Client: The target is GH13397 from Drosophila grimshawi.

Target sequence: MGKCRTAKQTRKRPTSAQQNIDHIARLETLIKEKDQLVDELMALTEQPCKKNDDEQDSTQFFETNLNNIIDIGIKLSIKLTEITSHMEKRMQTIKSMQDQLEEMHKDSYRKTCTVCLSETSFLGKHRLVCLPCGHIYGKNCIVHWLEQQKNCPQCRKPSRVNQVRNLIFPK

Starting minibinder: MRRRRRRRDREDREERLVRRVKRRRNDFQEKFADLLEELRKRARHDGFSPEEVLRMLANMFRGFVRL

Backbone model:
């Protein structure tokens, strides 16, 4: 089925964990660039205003500063769009990672005995049973435990082998 | 049960953060476009003080220093 996972797939499909790391690094870069643009803009808007009657110098100074401010404002607008687009990509990557972990956790929880950490089955020696305290184990594991330690492994309440109950599930 | 609630709460928080940042981006872009249009109109019809224009720009951008 999926057994040819050689180098032919590596060129472009990074793992979800690698994608999240790349997104964080890219966001940090974009935010630093945004902060630089904001700093340049504030410096231009906080320069002392010239009050002189040299019309040529005053007009050229004003027009240059205004054009620079407008240009930086446009660049800042573009950068903000890049940042939010990347934040959305990161959020989707995180959701994908969480979905993968949830599927792995469901499989592990449903199939693993808490005493021996081996898989349980629906029937047979390792089927799910419970103690009067409500804790659930594989049958063989909890019977072996109770023969030596007459208590629940998780909560330590006294328990005996004849108190082990099969779990009955609705059809 | 408790694990499902914690997971949903974390997802909701991240979505709210993204929406909040997008709203601030949209507000900046809208206000900047409005200011540019006002400047264009005034430049065509009457002069105005360079100091006032720079002050208007500084006030607008101070709200976006740390997005």
């Amino acid at each position: 089925m999926g057994k040819c996972r050689t180098a032919k797939q590596t060129r472009k499909r990074p793992t979800s964990a690698q994608q999240n790391i790349d997104h964080i690094a890219r966001l940090e870069t974009l935010i630093k660039e945004k902060d630089q643009l904001v700093d340049e803009l504030m410096a231009l808007t906080e320069q002392p205003c010239k009050k002189n009657d040299d019309e040529q110098d005053s007009t050229q100074f004003f027009e240059t500063n205004l054009n620079n401010i407008i240009d930086i404002g446009i660049k800042l607008s573009i950068k903000l769009t890049e940042i939010t687009s990347h934040m959305e990509k990161r959020m989707q990557t995180i959701k994908s990672m969480q979905d993968q972990l949830e599927e792995m956790h469901k499989d592990s929880y449903r199939k693993t005995c808490t005493v021996c950490l081996s898989e349980t089955s629906f029937l047979g020696k390792h089927r799910l049973v419970c103690l009067p305290c409500g804790h659930i184990y594989g049958k063989n594991c909890i019977v072996h435990w109770l023969e030596q330690q007459k208590n629940c492994p998780q909560c330590r309440k006294p328990s005996r082998v004849n108190q082990v109950r099969n779990l009955i599930f609705p059809k | 049960m408790r694990r499902r609630r914690r997971r949903r709460d974390r997802e909701d928080r991240e979505e709210r953060l993204v929406r909040r940042v997008k709203r601030r981006r949209n507000d900046f872009q809208e206000k900047f476009a409005d200011l540019l249009e006002e400047l264009r109109k005034r430049a065509r019809h009457d002069g105005f003080s360079p100091e006032e224009v720079l002050r208007m720009l500084a006030n607008m951008f101070r709200g976006f220093v740390r997005l």

Consultant: Every structure and binding outcome discussed here comes from computation, with no experimental measurement behind it.

Client: The first round changes the binder by Val18→Tyr, Val21→Leu and Glu51→Asn. What happens?

Consultant: In binder helix 1, both valines touch target Met87, and Val18 also meets Met91. Glu51, in helix 2, has no steady partner. The modelled interaction gets stronger, so this becomes the reference, the design that further changes build on. Tyr18 spans target Thr84, Met87, Glu88 and Met91, and Leu21 reaches Ile83, though binder Lys22 loses its salt bridge to Glu88. The larger side chains probably cover the target helix more fully.

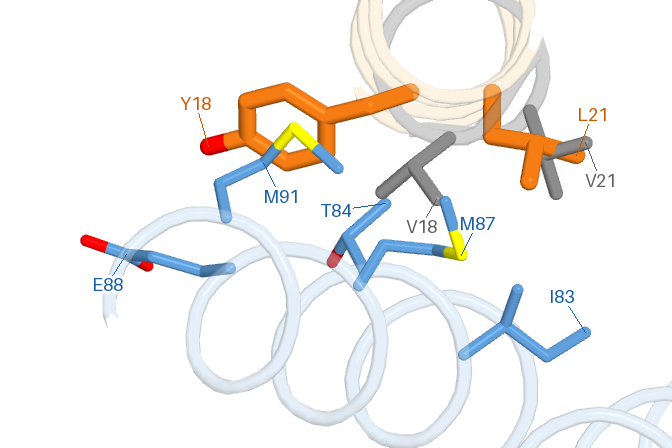
Val18→Tyr and Val21→Leu near target Ile83, Met87 and Met91, with old side chains gray, new ones orange and target residues blue. In every panel, a dashed line is a polar contact in that particular model; some don't hold up in repeat predictions, and the text doesn't count them.

Client: What about Tyr18→Arg, Phe48→Arg and Asn51→Glu?

Consultant: Tyr18 covers those methionines, loop residue Phe48 touches target Phe62, and Asn51 grazes target Asn52. The predicted loss is large, and no reliable binding arrangement emerges. Replacing two aromatic rings with charged groups plausibly spoils both hydrophobic contacts.

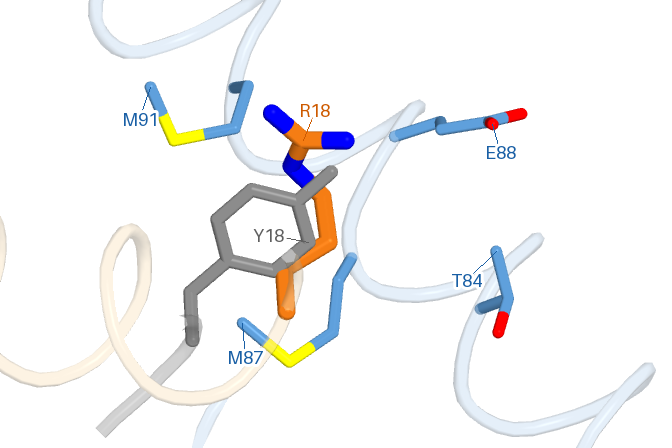
Tyr18→Arg with target Thr84, Met87, Glu88 and Met91.

Client: How do Glu14→Ala, Leu36→Lys and Leu54→Val fare?

Consultant: Glu14 pairs with target Arg90 and touches Met91, Leu36 rests on target Ile70, and Leu54 skims target Leu44, Thr45 and Ile69. This variant is far inferior by the score. Its placement is uncertain, so I can only suspect the lysine's charge beside Ile70, or the missing salt bridge.

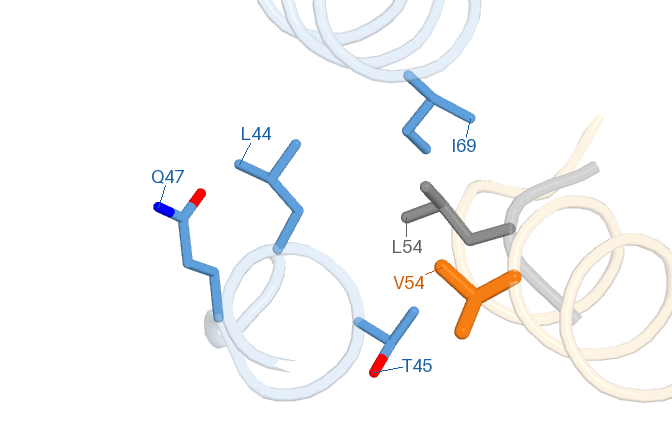
Leu54→Val near target Leu44, Thr45 and Ile69.

Client: And Tyr18→Arg with Arg25→Asn and Val65→Ile?

Consultant: Tyr18 sits on the methionine patch, while Arg25 lies along target Leu80 and Thr81 and hydrogen-bonds to Thr84. Val65 brushes target Val38 and Met42. The modelled interaction gets much weaker, leaving no trustworthy structure. Both variants carrying Arg18 suffer, which suggests the ring matters, although neither isolates it.

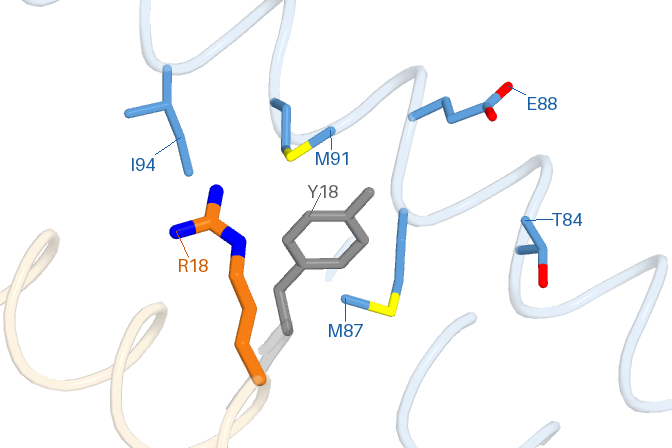
Tyr18→Arg beside target Met87, Met91 and Ile94.

Client: What comes of Glu11→Leu, Leu57→Met and Phe64→Ile?

Consultant: Glu11 touches target Ile94 and hydrogen-bonds to Gln98. In helix 2, Leu57 meets target Thr45 and Ile69, and Phe64 meets Val38. The result is about level by the score, so the reference stays. All three replacements keep their neighbours, and Met57 adds target Phe62. These sites seem to accept other hydrophobic shapes.

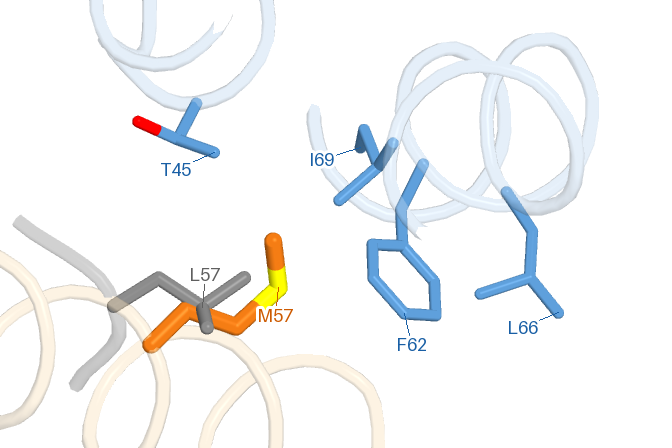
Leu57→Met among target Thr45, Phe62, Leu66 and Ile69.

Client: Next come Arg8→Glu, Asp12→Glu and Arg24→Gln. What do those positions touch?

Consultant: All lie in helix 1 without steady target contact. There is a predicted gain, and the changes carry forward. Gln24 hydrogen-bonds to target Lys34. Elsewhere, binder Glu14 trades target Arg90 for His23, Tyr18 bonds to Glu88, and Glu11 loses its contacts. Removing arginines may ease repulsion, both near Lys34 and within this very positive binder helix.

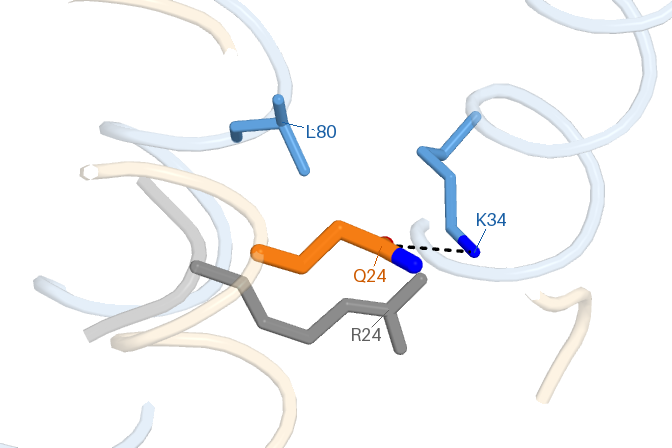
Arg24→Gln with target Lys34 and Leu80.

Client: What do Leu36→Ala, Ala43→Phe and Phe61→Ile do?

Consultant: Leu36 contacts target Ile70, Ala43 has no regular partner, and binder Phe61 leans on target Leu41 and Met42. The variant is superior by the score and becomes the reference. The binder shifts, with Phe43 now against target Thr59 and Phe62, Ala36 still on Ile70, and Ile61 on Leu41. The added ring may supply an anchor while the smaller side chains let the helices settle.

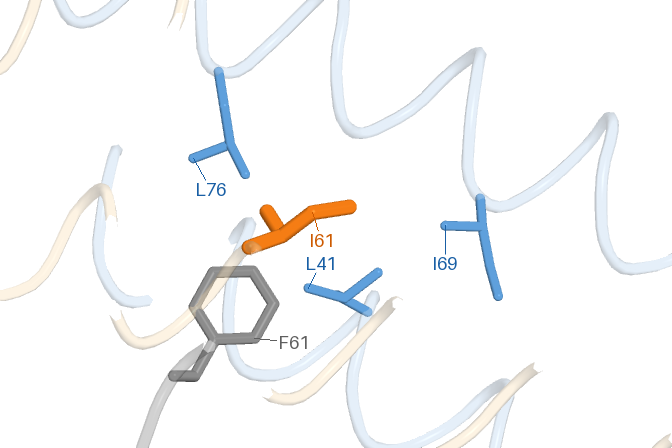
Binder Phe61→Ile near target Leu41, Ile69 and Leu76, with the old binder overlaid on the new pose.

Client: Then Met1→Val, Arg4→Lys and Ile61→Glu?

Consultant: Met1 makes no lasting contact, Arg4 forms a salt bridge with target Glu102, and Ile61 touches target Leu41. A large predicted loss follows. The binder moves, Lys4 lacks the bridge, and binder Ala36 and Arg40 lose their partners. Glu61 remains against Leu41, where a carboxylate is probably costly to shield from water.

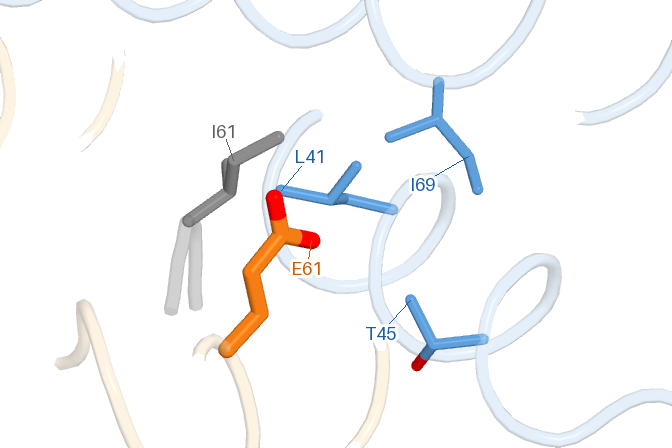
Ile61→Glu near target Leu41, Thr45 and Ile69, with the old binder superimposed on the new pose.

Client: How about Phe43→Tyr, Leu54→Ile and Leu57→Gln?

Consultant: Phe43 meets target Thr59 and Phe62. Leu54 now nestles among target Phe62, Asn65, Leu66 and Ile69, and Leu57 also touches Ile69. The modelled interaction gets weaker. Tyr43 adds hydrogen bonding to Thr59, but Ile54 exchanges Phe62 and Leu66 for target Thr45 and Phe61, and Gln57 puts a polar amide against Ile69. Poorer hydrophobic fit may outweigh the added bonding.

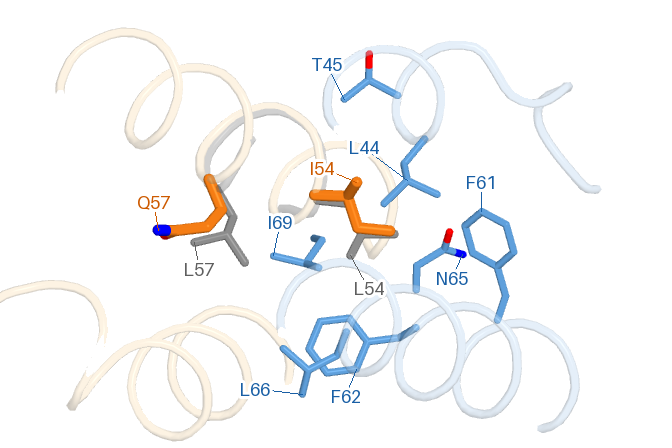
Leu54→Ile and Leu57→Gln among target Thr45, Phe61, Phe62, Leu66 and Ile69.

Client: Where do Phe28→His, Pro50→Asp and Ile61→Val lead?

Consultant: Phe28 lies over target Gly73, Leu76, Ser77 and Leu80, Pro50 against target Phe61 and Phe62, and Ile61 against Leu41. By the score this is far inferior, and the binder cannot be placed with confidence. Three nonpolar contacts become more polar or smaller at once, so any of them could contribute.

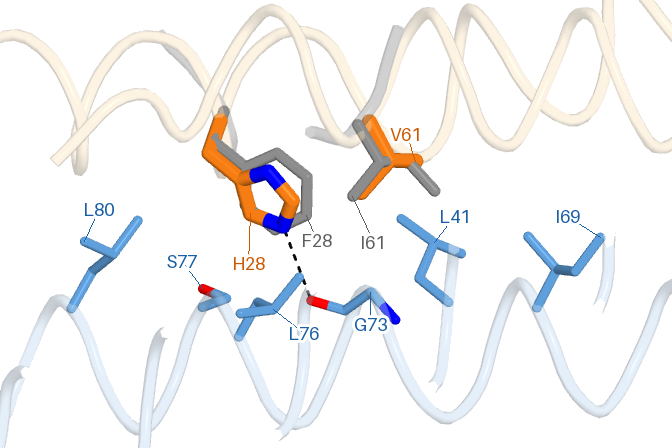
Phe28→His and Ile61→Val with target Leu41, Gly73, Leu76 and Leu80.

Client: What is predicted for Arg4→Gln, Phe32→Asp and Arg55→Lys?

Consultant: Arg4 pairs with target Glu102, Phe32 covers target Ile70 and Gly73, and Arg55 just reaches Thr45. The modelled interaction becomes much weaker. Neither Gln4 nor Asp32 holds a target contact, and binder Phe28 slips off Leu80. Glycine leaves a hollow on a helix that a ring can fill, and a short, charged aspartate probably cannot. The lost salt bridge may also count.

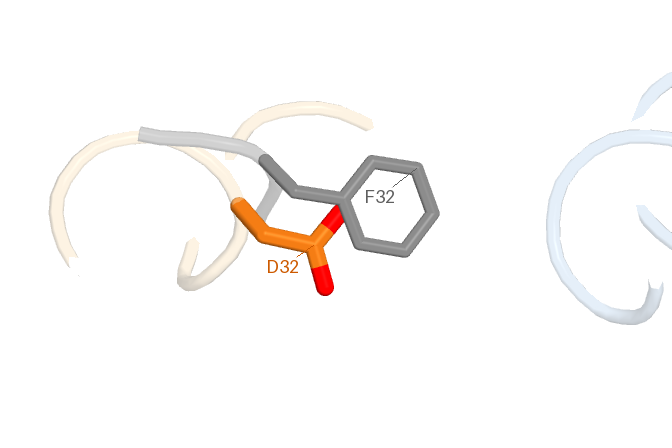
Phe32→Asp, with the old binder overlaid on the new pose and no target residue near enough to draw.

Client: And Leu39→Ala, Arg44→Glu and Pro50→Ala?

Consultant: Leu39 and Arg44 only graze target Phe62 and Glu63 respectively, while Pro50 sits against target Phe61 and Phe62. This round brings a predicted gain and sets a new reference. Ala50 keeps both aromatic neighbours, Glu44 lies near the like-charged Glu63, and binder Arg40 loses contact with Phe62. These contacts do not explain the improvement.

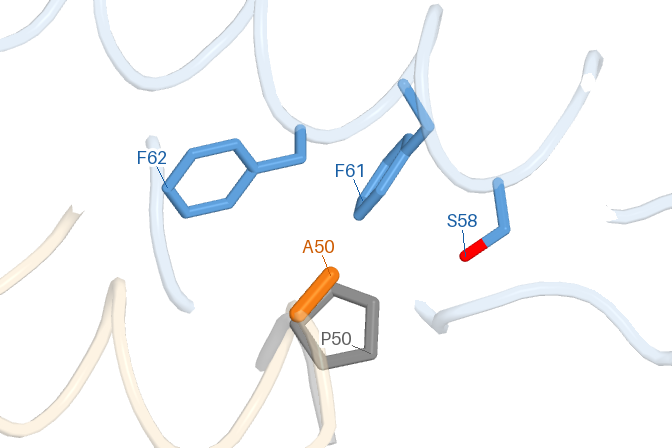
Pro50→Ala beside target Ser58, Phe61 and Phe62.

Client: What follows from Arg40→Lys, Arg55→His and Arg62→Trp?

Consultant: Arg40 makes a salt bridge to target Glu63, Arg55 hydrogen-bonds to the backbone of target Thr45, and Arg62 lies on target Val38 and Met42. The modelled interaction is essentially unchanged, and the arginines stay. Lys40 moves to target Leu66, His55 only brushes Thr45, and Trp62 keeps Met42. Binder Glu44 no longer sits close to Glu63, which may offset the lost polar bonds.

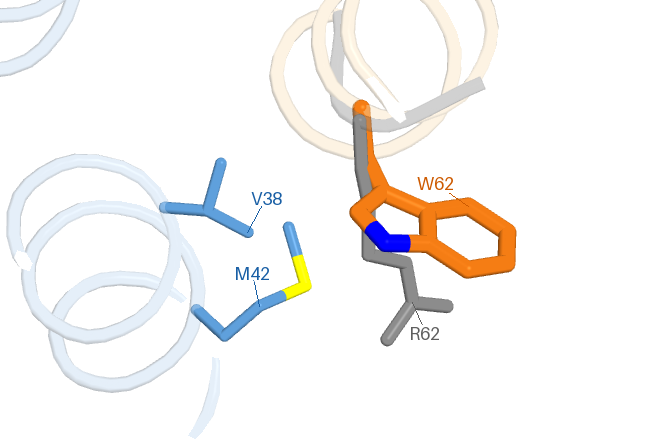
Arg62→Trp with target Val38 and Met42.

Client: How do Gln29→Arg, Asp46→Gly and Ala50→Pro compare?

Consultant: Gln29 hydrogen-bonds to target Ser77 and Thr81, loop residue Asp46 has no steady partner, and Ala50 touches the two target phenylalanines. It is roughly a tie by the score, so the reference holds. Arg29 keeps only the Thr81 bond, and Pro50 meets the same rings. Position 50 seems to accommodate either alanine or proline.

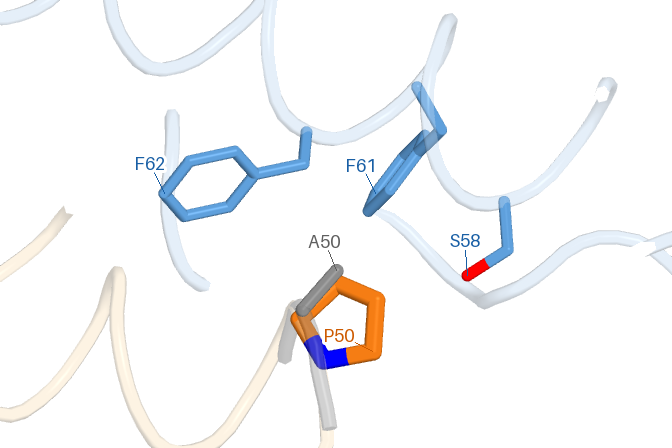
Ala50→Pro near target Ser58, Phe61 and Phe62.

Client: What about Glu14→Asp, Val53→Arg and Leu54→Met?

Consultant: Glu14 engages target His23 and Arg90, Val53 touches target Phe62, and Leu54 fits among Phe62, Asn65, Leu66 and Ile69. Here the predicted loss is large. The shorter Asp14 misses both partners, Arg53 brings charge against Phe62, and Met54 gives up Leu66 and Ile69. Disruption at both ends of the interface probably adds up.

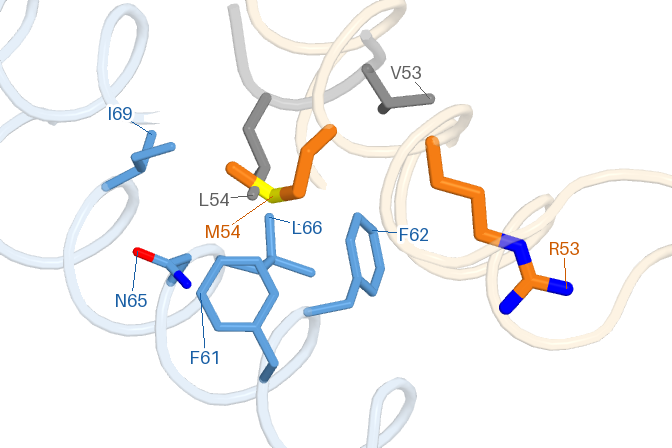
Leu54→Met and Val53→Arg among target Phe61, Phe62, Asn65, Leu66 and Ile69.

Client: And Glu15→Ala, Leu17→Ile and Phe32→Ile?

Consultant: Glu15 touches target Met91, Leu17 meets Met87, and Phe32 spans target Ile70 and Gly73. The variant is inferior by the score. Ile17 keeps Met87, but Ala15 loses contact and Ile32 retains only Gly73. Reduced coverage of the target helix is a likely cause.

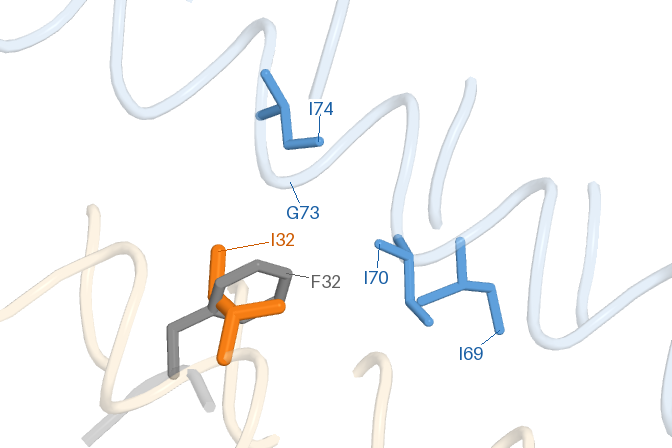
Phe32→Ile beside target Ile69, Ile70, Gly73 and Ile74.

Client: Which design comes out best overall?

Consultant: The reference from round twelve, which is far superior to the start by the score and has a confidently predicted interface. It carries Arg8→Glu, Asp12→Glu, Val18→Tyr, Val21→Leu, Arg24→Gln, Leu36→Ala, Leu39→Ala, Ala43→Phe, Arg44→Glu, Pro50→Ala, Glu51→Asn and Phe61→Ile.

Final sequence: MRRRRRREDREEREERLYRRLKRQRNDFQEKFADLAEEARKRFEHDGFSANEVLRMLANMIRGFVRL

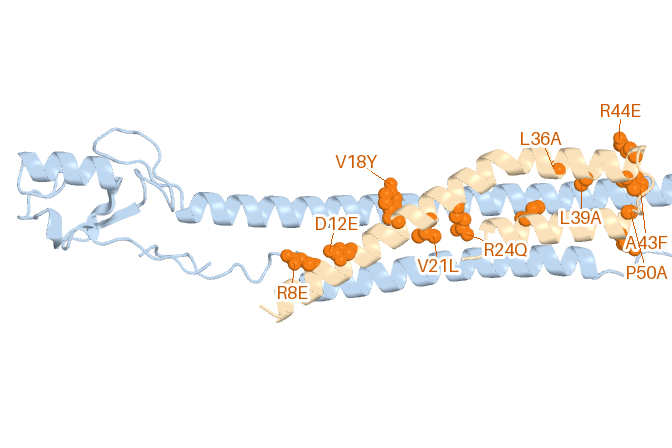
The whole final complex, with the target pale blue, the binder pale orange and side chains that differ from the start as orange spheres.

Client: So what does this target want from a binder?

Consultant: The predictions favor a long hydrophobic face, though the changes come in groups, so individual preferences are inferred. On binder helix 1, that means aromatic rings: Tyr18 over target Met87 and Met91, Phe28 over Leu76 and Leu80, Phe32 over Ile70 and Gly73, and Phe43 against Phe62. Between them, binder Leu21 reaches target Ile83, and alanine suffices at 36. On helix 2, they favor aliphatic side chains: alanine or proline at 50, Val53, Leu54 and Leu57 along the target's Phe61 to Ile69 stretch, and Ile61 against target Leu41.

Polar groups fit where they can reach a partner, as binder Glu14 does with target His23 and Arg90, and binder Arg25 with target Thr84. The predictions argue against shortening those two, and against putting charge into the hydrophobic face: every variant with a charged residue at binder position 18, 32, 36, 48, 50, 53 or 61 shows a large predicted loss.